# Fitting a nanobody to a peptidyl-prolyl cis-trans isomerase

The surface this nanobody covered on its target, a peptidyl-prolyl cis-trans isomerase, was a patch of strands, loops and a little helix. Aromatic and aliphatic side chains lay there alongside glutamines, arginines and several acidic residues. Nothing was measured at the bench: all structures and effects on binding were computed.

Target sequence: MKKGQWQKALLALCTAGMILAAGCSQEKQGNQEKDKGEDSMNKATITMENGAKIHIQLDDEQAPITVENFVELVQDGFYDGLTFHRIEPGFVIQGGDPQGNGTGGPGHTIKGEFKANGVNNTISHERGVISMARAQDYDSAGSQFFITLDDAAFLDGQYAAFGTVDEESMEVVDAIVEQYLTGGKAPVMESIVMDD

Starting nanobody: EVQLLESGGGEVQPGGSLRLSCAASGFTVSDSIVSWYRQAPGKQREWVSVIVLDIYTLYAESVKGRFTISRDNAKNTLYLQMSSLRAEDTAVYYCAKLLFVRKKFRPLYWGQGTLVTVKP

Here is the predicted structure of the unmutated complex.
């Protein structure tokens, strides 16, 4: 619990330095200190139909409502068998829609946790960031998410980034994109589970 | 094959409005990055507006508050609603399919363009 206070203080100092652009990458180093203190629901693993794994570190301090919603859907098995239905090479992969076409969700929406909607989420959309898709309404995210394939900082403050994907897992993501481009169908997420 | 067909250009008085359309074929607009550009006589082609992630819109400073980009996924069509038109908006308007490469949007396919003329 006290670590959350210190990370909030560090984030406040880094927020003052974000105008200078150089401070954002060092906040991610500070976040590594959380993993030693808690056996918590802040890591998830996507297993693709072919057995490949994508590991996600969730950030429940920056996007607590978003992370809580994602964890609930994961624990309910909501994502199991869903696809990455939208792939934009070099930009994003997007999935988590039970309709498989961008129109579906879990039957509810959550508050958009980003600066344009009054929430001080400072995660930058660098390569390997997981973030919530939404409609025009800022509070319209439900289950759909995207993972950035490259730095897309123009999304910052407009979308609720809620976690990161390590570089080994991003190589899995890159392979998914390449396979899709060779005429494959939408890649299937066999499961998403919380790590122990 | 990728094709982009612009329409809706024409002659208009200053302060007037036009809506441009760009019908796409060979790809799905909802799964793509699509944008408007324009080229005034004797000038280089310049970016006007883009829509990403279905709904996130960006505009060149010169058109903010006057132009609105939108799309209709069922019709596979991109739109540019232009209002408060000025003489300096006179240009051939192009829609383009973009790729995001090395952190930047880069046009890959272009339409033939549609001429907008705003009387002096």
């Amino acid at each position: 619990m006290k670590k959350g206070q210190w990370q909030k203080a560090l984030l406040a100092l880094c927020t003052a330095g974000m105008i200078l652009a150089a401070g954002c990458s060092q906040e991610k180093q500070g976040n590594q200190e959380k993993d030693k203190g808690e056996d918590s629901m802040n890591k998830a693993t996507i297993t693709m139909e072919n057995g490949a794994k994508i590991h996600i570190q969730l950030d429940d301090e920056q996007a607590p409502i978003t992370v809580e919603n994602f964890v609930e859907l994961v624990q309910d098995g909501f994502y199991d068998g869903l696809t990455f239905h939208r792939i934009e090479p070099g930009f994003v992969i997007q999935g988590g829609d039970p309709q498989g076409n961008g129109t579906g969700g879990p039957g509810h929406t959550i508050k958009g946790e980003f600066k344009a909607n009054g929430v001080n989420n400072t995660i930058s959309h660098e390569r390997g960031v997981i973030s919530m898709a939404r409609a025009q309404d800022y509070d319209s995210a439900g289950s759909q998410f995207f993972i950035t394939l490259d730095d897309a900082a123009f999304l910052d403050g407009q979308y609720a980034a809620f976690g990161t994907v390590d570089e080994e897992s991003m190589e899995v993501v890159d392979a998914i994109v390449e396979q899709y481009l060779t005429g494959g169908k939408a890649p299937v997420m066999e499961s998403i589970v919380m790590d122990d | 094959e990728v094709q982009l067909l612009e329409s809706g250009g024409g002659e208009v008085q200053p302060g007037g409005s036009l809506r441009l359309s760009c019908a796409a074929s060979g790809f799905t607009v909802s799964d793509s990055i699509v944008s408007w550009y324009r080229q005034a006589p004797g000038k280089q082609r310049e970016w006007v507006s883009v829509i990403v992630l279905d709904i996130y819109t960006l505009y060149a400073e010169s058109v903010k508050g006057r132009f609105t980009i939108s799309r209709d996924n069922a019709k596979n069509t991109l739109y540019l609603q232009m209002s408060s038109l000025r003489a300096e908006d006179t240009a051939v308007y192009y829609c383009a399919k973009l790729l995001f490469v090395r952190k930047k949007f880069r046009p890959l396919y272009w339409g033939q363009g549609t001429l907008v003329t705003v009387k002096p």

Residues are numbered sequentially along each chain, not by an antibody scheme, and CDR1, CDR2 and CDR3 are the nanobody's binding loops. Every substitution was made in the binder, and each mutant was built from, and compared with, the best design so far.

1. Introduced into the starting binder, L to G at position 53 was a large setback for predicted binding. This CDR2 leucine had nestled among the target's F91, V92, F146, L155 and Y159. Glycine has no side chain to fill that hydrophobic pocket, which probably explains why the mutant could not be placed reliably on the target. Leucine stayed.

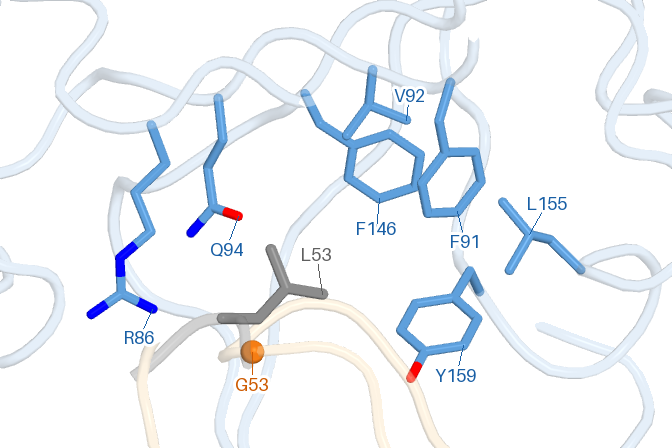
L to G at position 53, with the old side chain in gray, the new residue in orange and target R86, F91, V92, F146, L155 and Y159 in blue. These views use one predicted model apiece and draw its polar contacts as dashes; a bond that most other predictions lack is treated as absent in the text.

2. Changing F to L at position 100 was predicted to impair binding severely. In CDR3, the phenylalanine had rested against the target's G90, F91, D151, A152 and F154, whereas the mutant had no dependable binding geometry. Leucine is also hydrophobic, so the ring's size or flat shape may have mattered. The substitution was dropped.

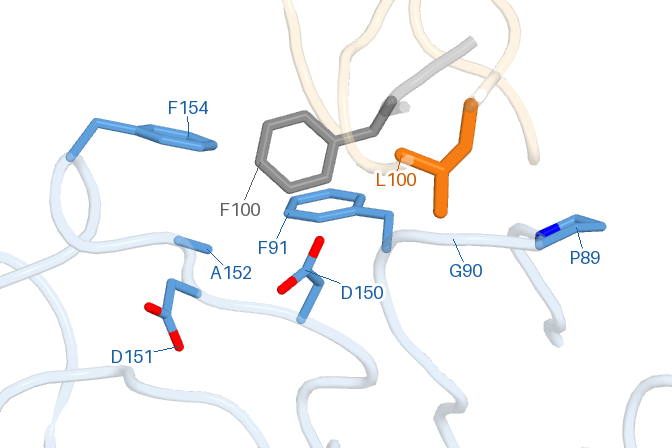
F to L at position 100, overlaid on the earlier pose beside target G90, F91, D151, A152 and F154.

3. For F to W at position 105, the predicted outcome was a large loss of affinity. The binder's F105, also in CDR3, had leaned on the target's F154. Tryptophan's larger ring system may have been hard to accommodate, though there was no trustworthy model of the complex to show a clash. The starting design stood.

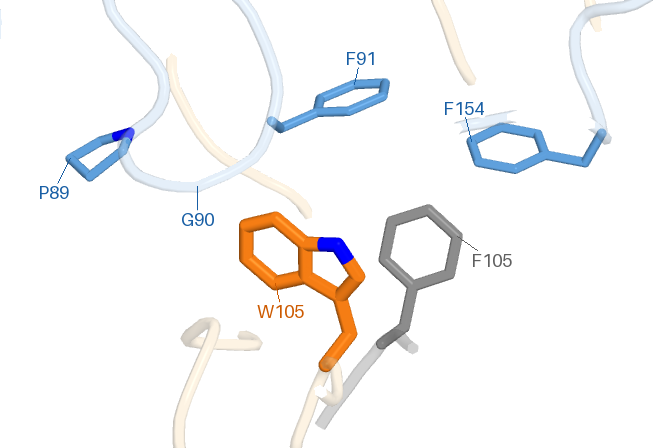
F to W at position 105, overlaid on the earlier pose near target P89, G90, F91 and F154.

4. The substitution of F to I at position 100 was a major setback for modelled binding. As with leucine, no convincing arrangement of the two proteins emerged. A branched aliphatic side chain seemed a poor replacement for a ring lying against the target's aromatic F91 and F154, and phenylalanine was kept.

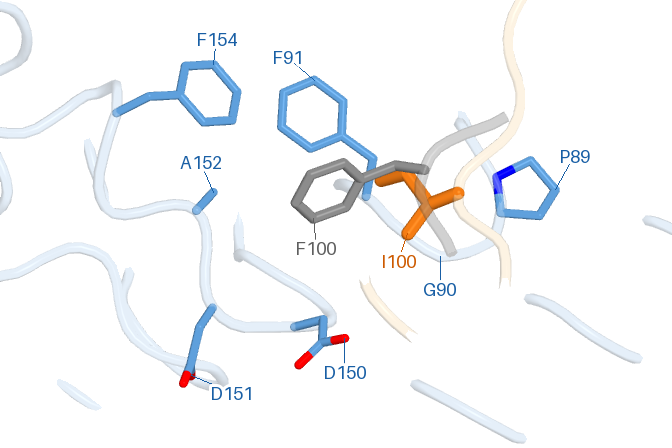
F to I at position 100, superimposed on the earlier pose with target G90, F91, D151, A152 and F154.

5. When introduced into CDR2, Y to F at position 56 sharply impaired predicted binding. The tyrosine had touched the target's F154, L155, Q158 and Y159 and made a hydrogen bond to the backbone of F154. Removing just its hydroxyl left the binder's placement uncertain, suggesting that this polar group helped seat the starting design. Tyrosine remained.

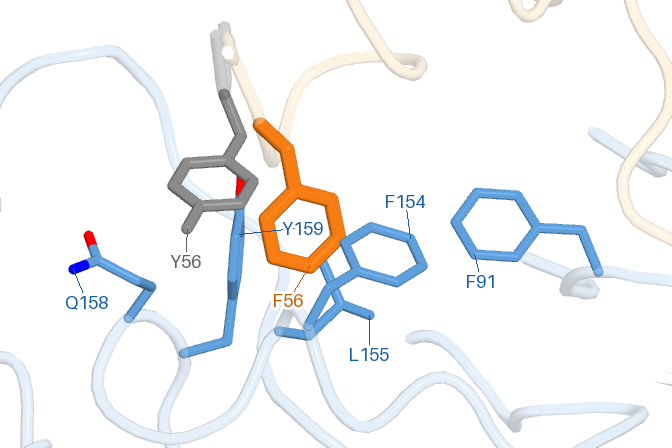
Y to F at position 56, overlaid on the earlier pose beside target F154, L155, Q158 and Y159.

6. For I to D at position 55, the computed outcome was a large gain of affinity. The CDR2 isoleucine had contacted the target's A135 and Q136, while aspartate kept only Q136. Its neighbours gained hydrogen bonds, however: the backbone of binder L53 to target R86, and binder D54 to target Q94. A small polar residue may have suited this target loop and let CDR2 settle more favorably. This mutant became the best design so far.

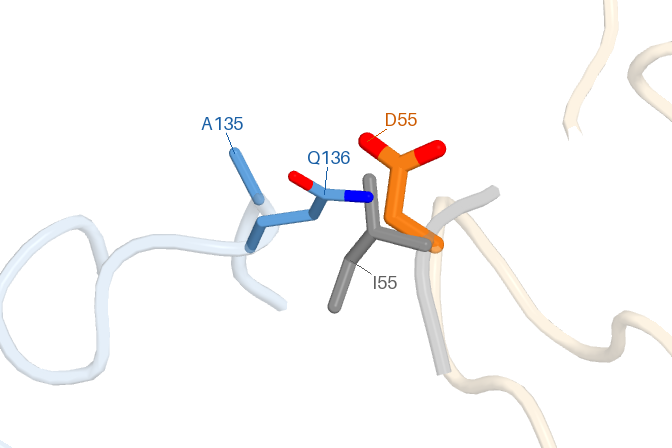
I to D at position 55, with the old binder overlaid on the new pose beside target A135 and Q136.

7. Added to that design, D to L at position 31 was an improvement for predicted binding. The CDR1 aspartate had only grazed the target's R86 and E88, whereas leucine lay against R86. Binder I33 also reached target E88, and binder D55 reached target A135. Arginine's hydrocarbon stem can offer leucine a nonpolar surface, and removing a negative charge near E88 may also have helped. The substitution was carried forward.

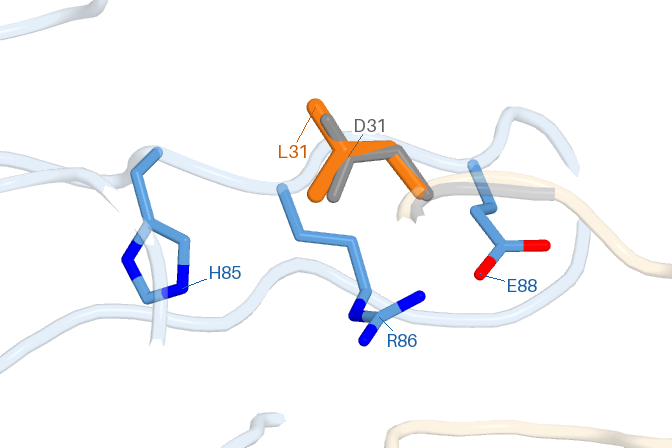
D to L at position 31, next to target H85, R86 and E88.

8. Changing I to V at position 33 was predicted to weaken binding greatly. The CDR1 isoleucine had spanned the target's E88 and F91, but valine, one carbon smaller, lost F91 and scarcely reached E88. The binder shifted, and its Y56 left target F154, although CDR3 picked up contacts with target G90 and F91. The extra reach may have braced the whole interface. Isoleucine stayed.

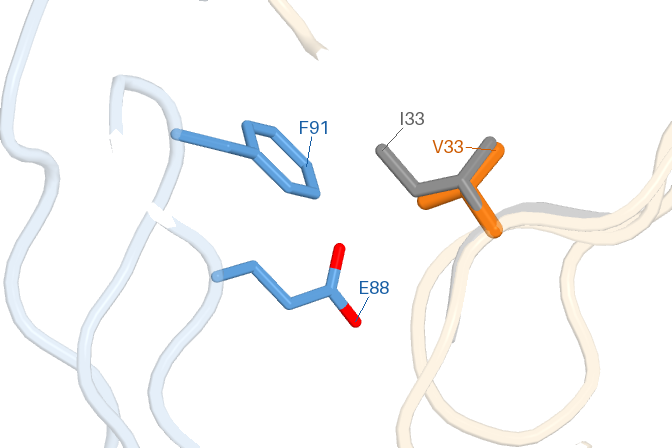
I to V at position 33, with the old binder overlaid on the new pose near target E88 and F91.

9. For R to S at position 102, the prediction was essentially no change in affinity. Both side chains at this CDR3 position merely brushed the target's D150, so the arginine's positive charge apparently contributed little. Binder I33 lost its contact with target E88 at no evident cost. The best design so far was retained.

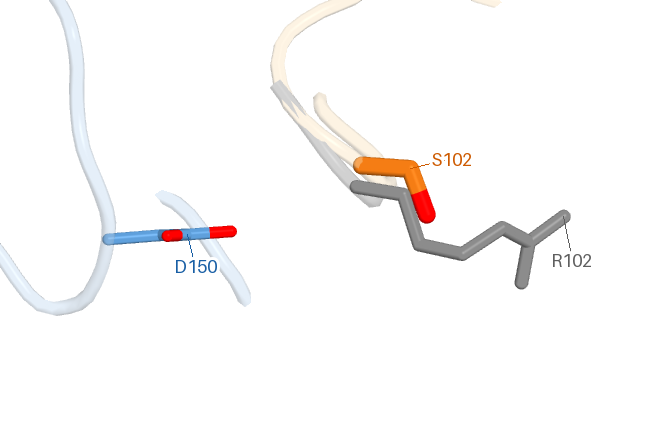
R to S at position 102, beside target D150.

10. Introduced together, V to R at position 101 and F to L at position 105 were a large setback for predicted binding. In CDR3, V101 had made no lasting contact, while F105 had met the target's F154. The mutant found no reliable pose and was set aside. Losing the aromatic pairing is a plausible cause, but the new arginine could also have disturbed the loop.

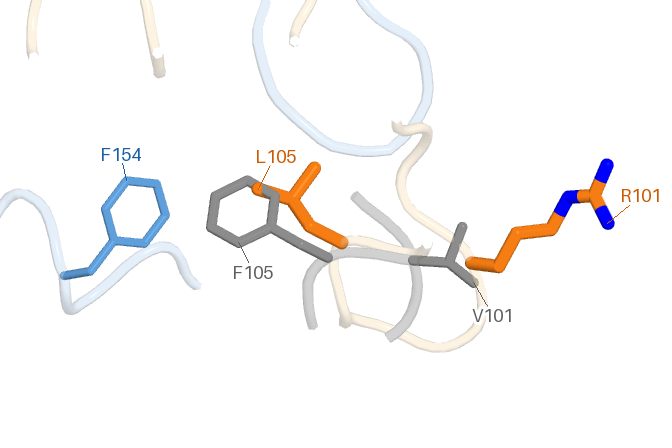
V to R at position 101 and F to L at position 105, overlaid on the earlier pose near target F154.

11. When introduced into the binder, Y to N at position 56 strongly impaired modelled binding. Asparagine touched and hydrogen-bonded to the target's Y159 but gave up F154, L155 and Q158. Backbone hydrogen bonds to target R86 also moved from binder S30 and L53 to L31 and S32. A small polar group apparently could not replace the ring's broad coverage, and tyrosine was kept.

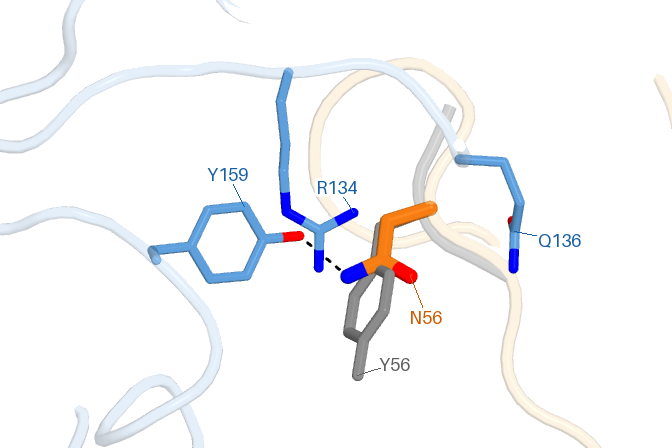
Y to N at position 56, with the old binder overlaid on the new pose near target R134, Q136 and Y159.

12. For D to N at position 54 with Y to L at position 56, the predicted outcome was a loss of affinity. In CDR2, the neutral asparagine kept the hydrogen bond to target Q94 and touched R134, but lost the salt bridge to R86. Leucine held on to target F154 and Y159 while losing L155 and Q158. Either change could have been responsible, and neither was carried forward.

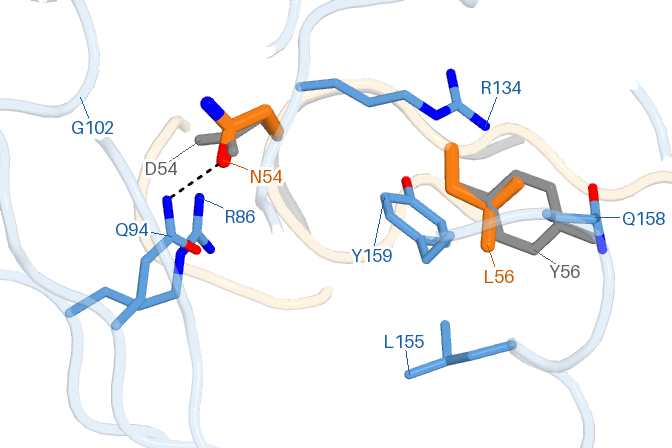
D to N at position 54 and Y to L at position 56, among target R86, Q94, R134, L155, Q158 and Y159.

13. The substitution of I to N at position 33 was a setback for computed binding. Asparagine lost the target's E88, and new contacts elsewhere with target R86, G90 and F91 did not compensate. Unlike valine, it still touched F91, which may explain the milder penalty and suggests that reach mattered here more than hydrophobicity alone. Isoleucine again stayed.

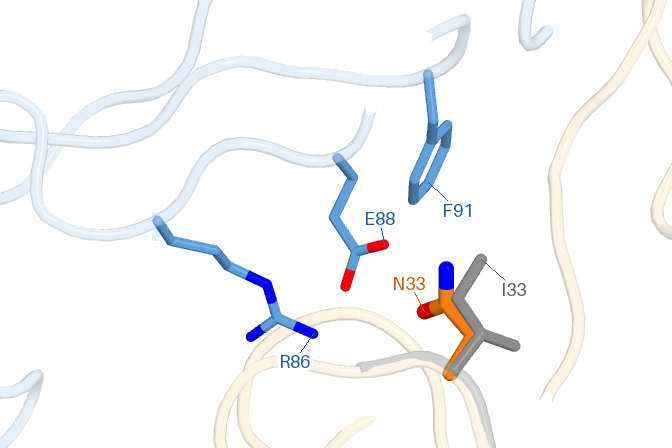
I to N at position 33, with the old binder overlaid on the new pose beside target R86, E88 and F91.

14. Made together, L to I at position 53 and D to P at position 55 impaired predicted binding. Isoleucine kept the target's F91 and F146 and made a backbone hydrogen bond to Y159, but lost V92 and L155. Proline lay against target R134, A135, Q136 and Y159, without aspartate's hydrogen bond to the Q136 backbone. Between them, binder D54 lost its links to target R86 and Q94. Both new residues restrict the backbone, so either may have distorted CDR2. The pair was dropped.

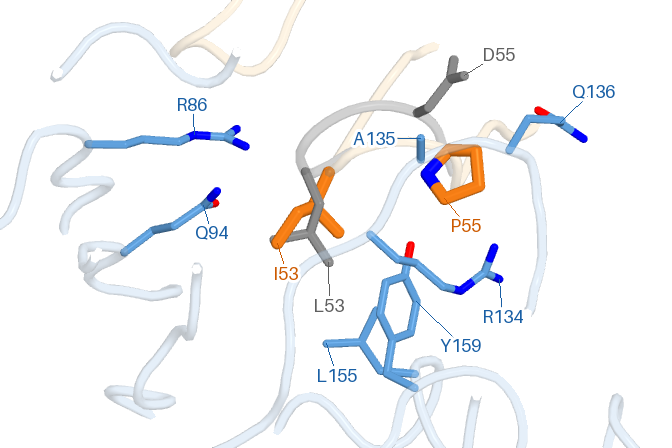
L to I at position 53 and D to P at position 55, with target R86, Q94, R134, A135, Q136, L155 and Y159.

15. For F to H at position 100, the modelled outcome was a loss of affinity. Phenylalanine had been contacting the target's F91, A152 and F154. Histidine kept F91, touched G90 and D150 and hydrogen-bonded to the G90 backbone, but left A152 and F154. The smaller, more polar ring seemed to cover this hydrophobic spot less well, and it was not kept.

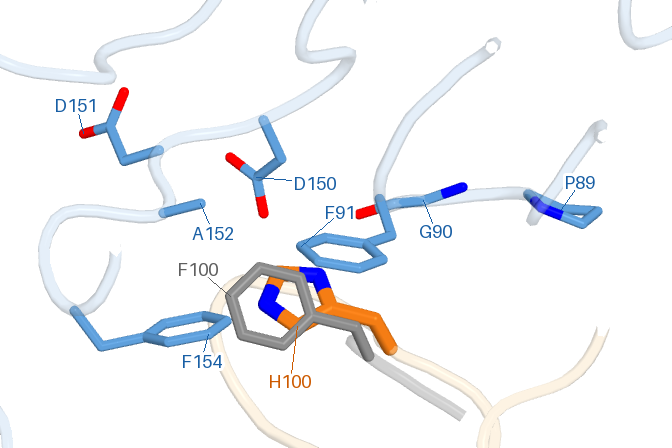
F to H at position 100, near target G90, F91, D150, A152 and F154.

16. Introduced as a pair, F to Y at position 100 and L to E at position 108 were an improvement for predicted binding. Tyrosine gave up the target's A152 but preserved F91 and F154 and added a hydrogen bond to the D151 backbone. Position 108, also in CDR3, had no persistent target contact before or after. The new bond is a tempting explanation, but neither substitution was tested alone. Both were carried forward.

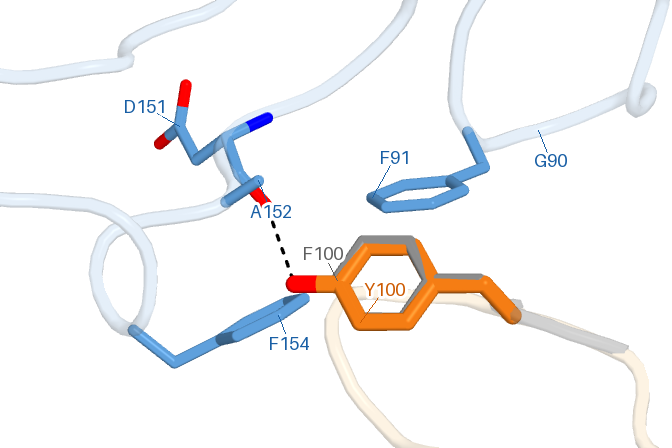
F to Y at position 100, beside target G90, F91, D151, A152 and F154.

17. Changing Y to G at position 56 was predicted to impair binding severely. The ring's contacts with target F154, L155, Q158 and Y159 gave way to a backbone hydrogen bond to Y159. Target R86 also lost its hydrogen bond with binder S30 and its salt bridge with binder D54. Although binder L58 now reached target F154, the missing bulk and added flexibility probably unsettled CDR2. The mutant was discarded.

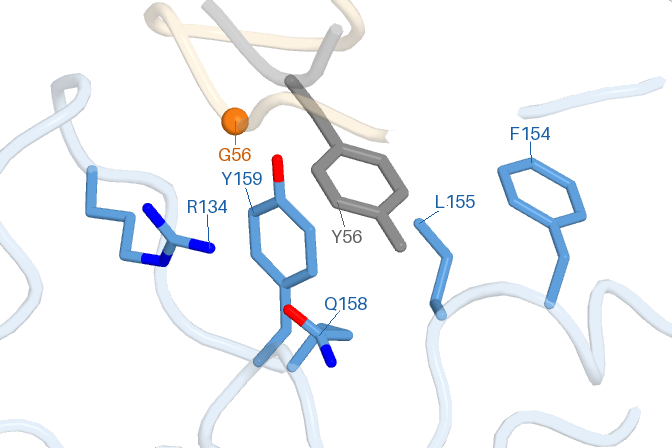
Y to G at position 56, near target R134, F154, L155, Q158 and Y159.

The best design overall was mutant 16, whose predicted binding was far better than that of the start. It carried D to L at position 31, I to D at position 55, F to Y at position 100 and L to E at position 108, and its interface was modelled with confidence.

Final nanobody: EVQLLESGGGEVQPGGSLRLSCAASGFTVSLSIVSWYRQAPGKQREWVSVIVLDDYTLYAESVKGRFTISRDNAKNTLYLQMSSLRAEDTAVYYCAKLLYVRKKFRPEYWGQGTLVTVKP

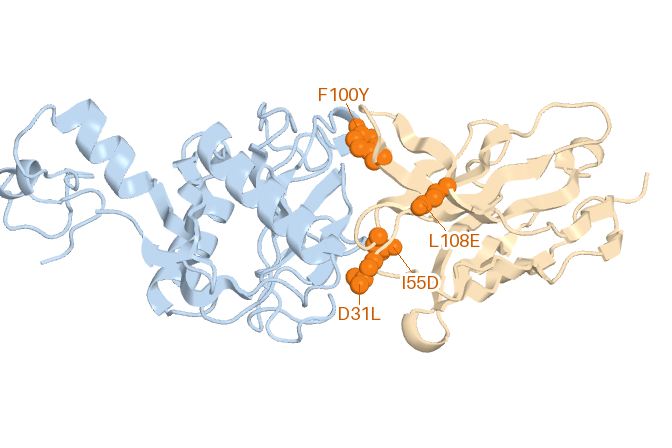
The whole final complex, with the target in pale blue, the binder in pale orange and the side chains that differ from the start as orange spheres.

Against this target, the predictions favored a closely fitted hydrophobic core supplied mainly by CDR2 and CDR3. That meant leucine at binder position 53, in the pocket lined by target F91, V92, F146, L155 and Y159, and tyrosine at 56, spread across target F154, L155, Q158 and Y159. They also favored a six-membered aromatic ring at 100 against target F91 and F154, phenylalanine at 105 beside F154, and isoleucine at 33 reaching F91.

Around that core, the predictions favored aspartate over isoleucine at binder position 55, beside target Q136, and leucine over aspartate at 31, near target R86. Binder D54 paired with target R86 and Q94, though its own contribution was never isolated, and position 102 tolerated serine. The changes to avoid, by these predictions, were those that shrank or reshaped the core side chains, even swaps as conservative as isoleucine to valine at 33, tyrosine to phenylalanine at 56 or phenylalanine to tryptophan at 105.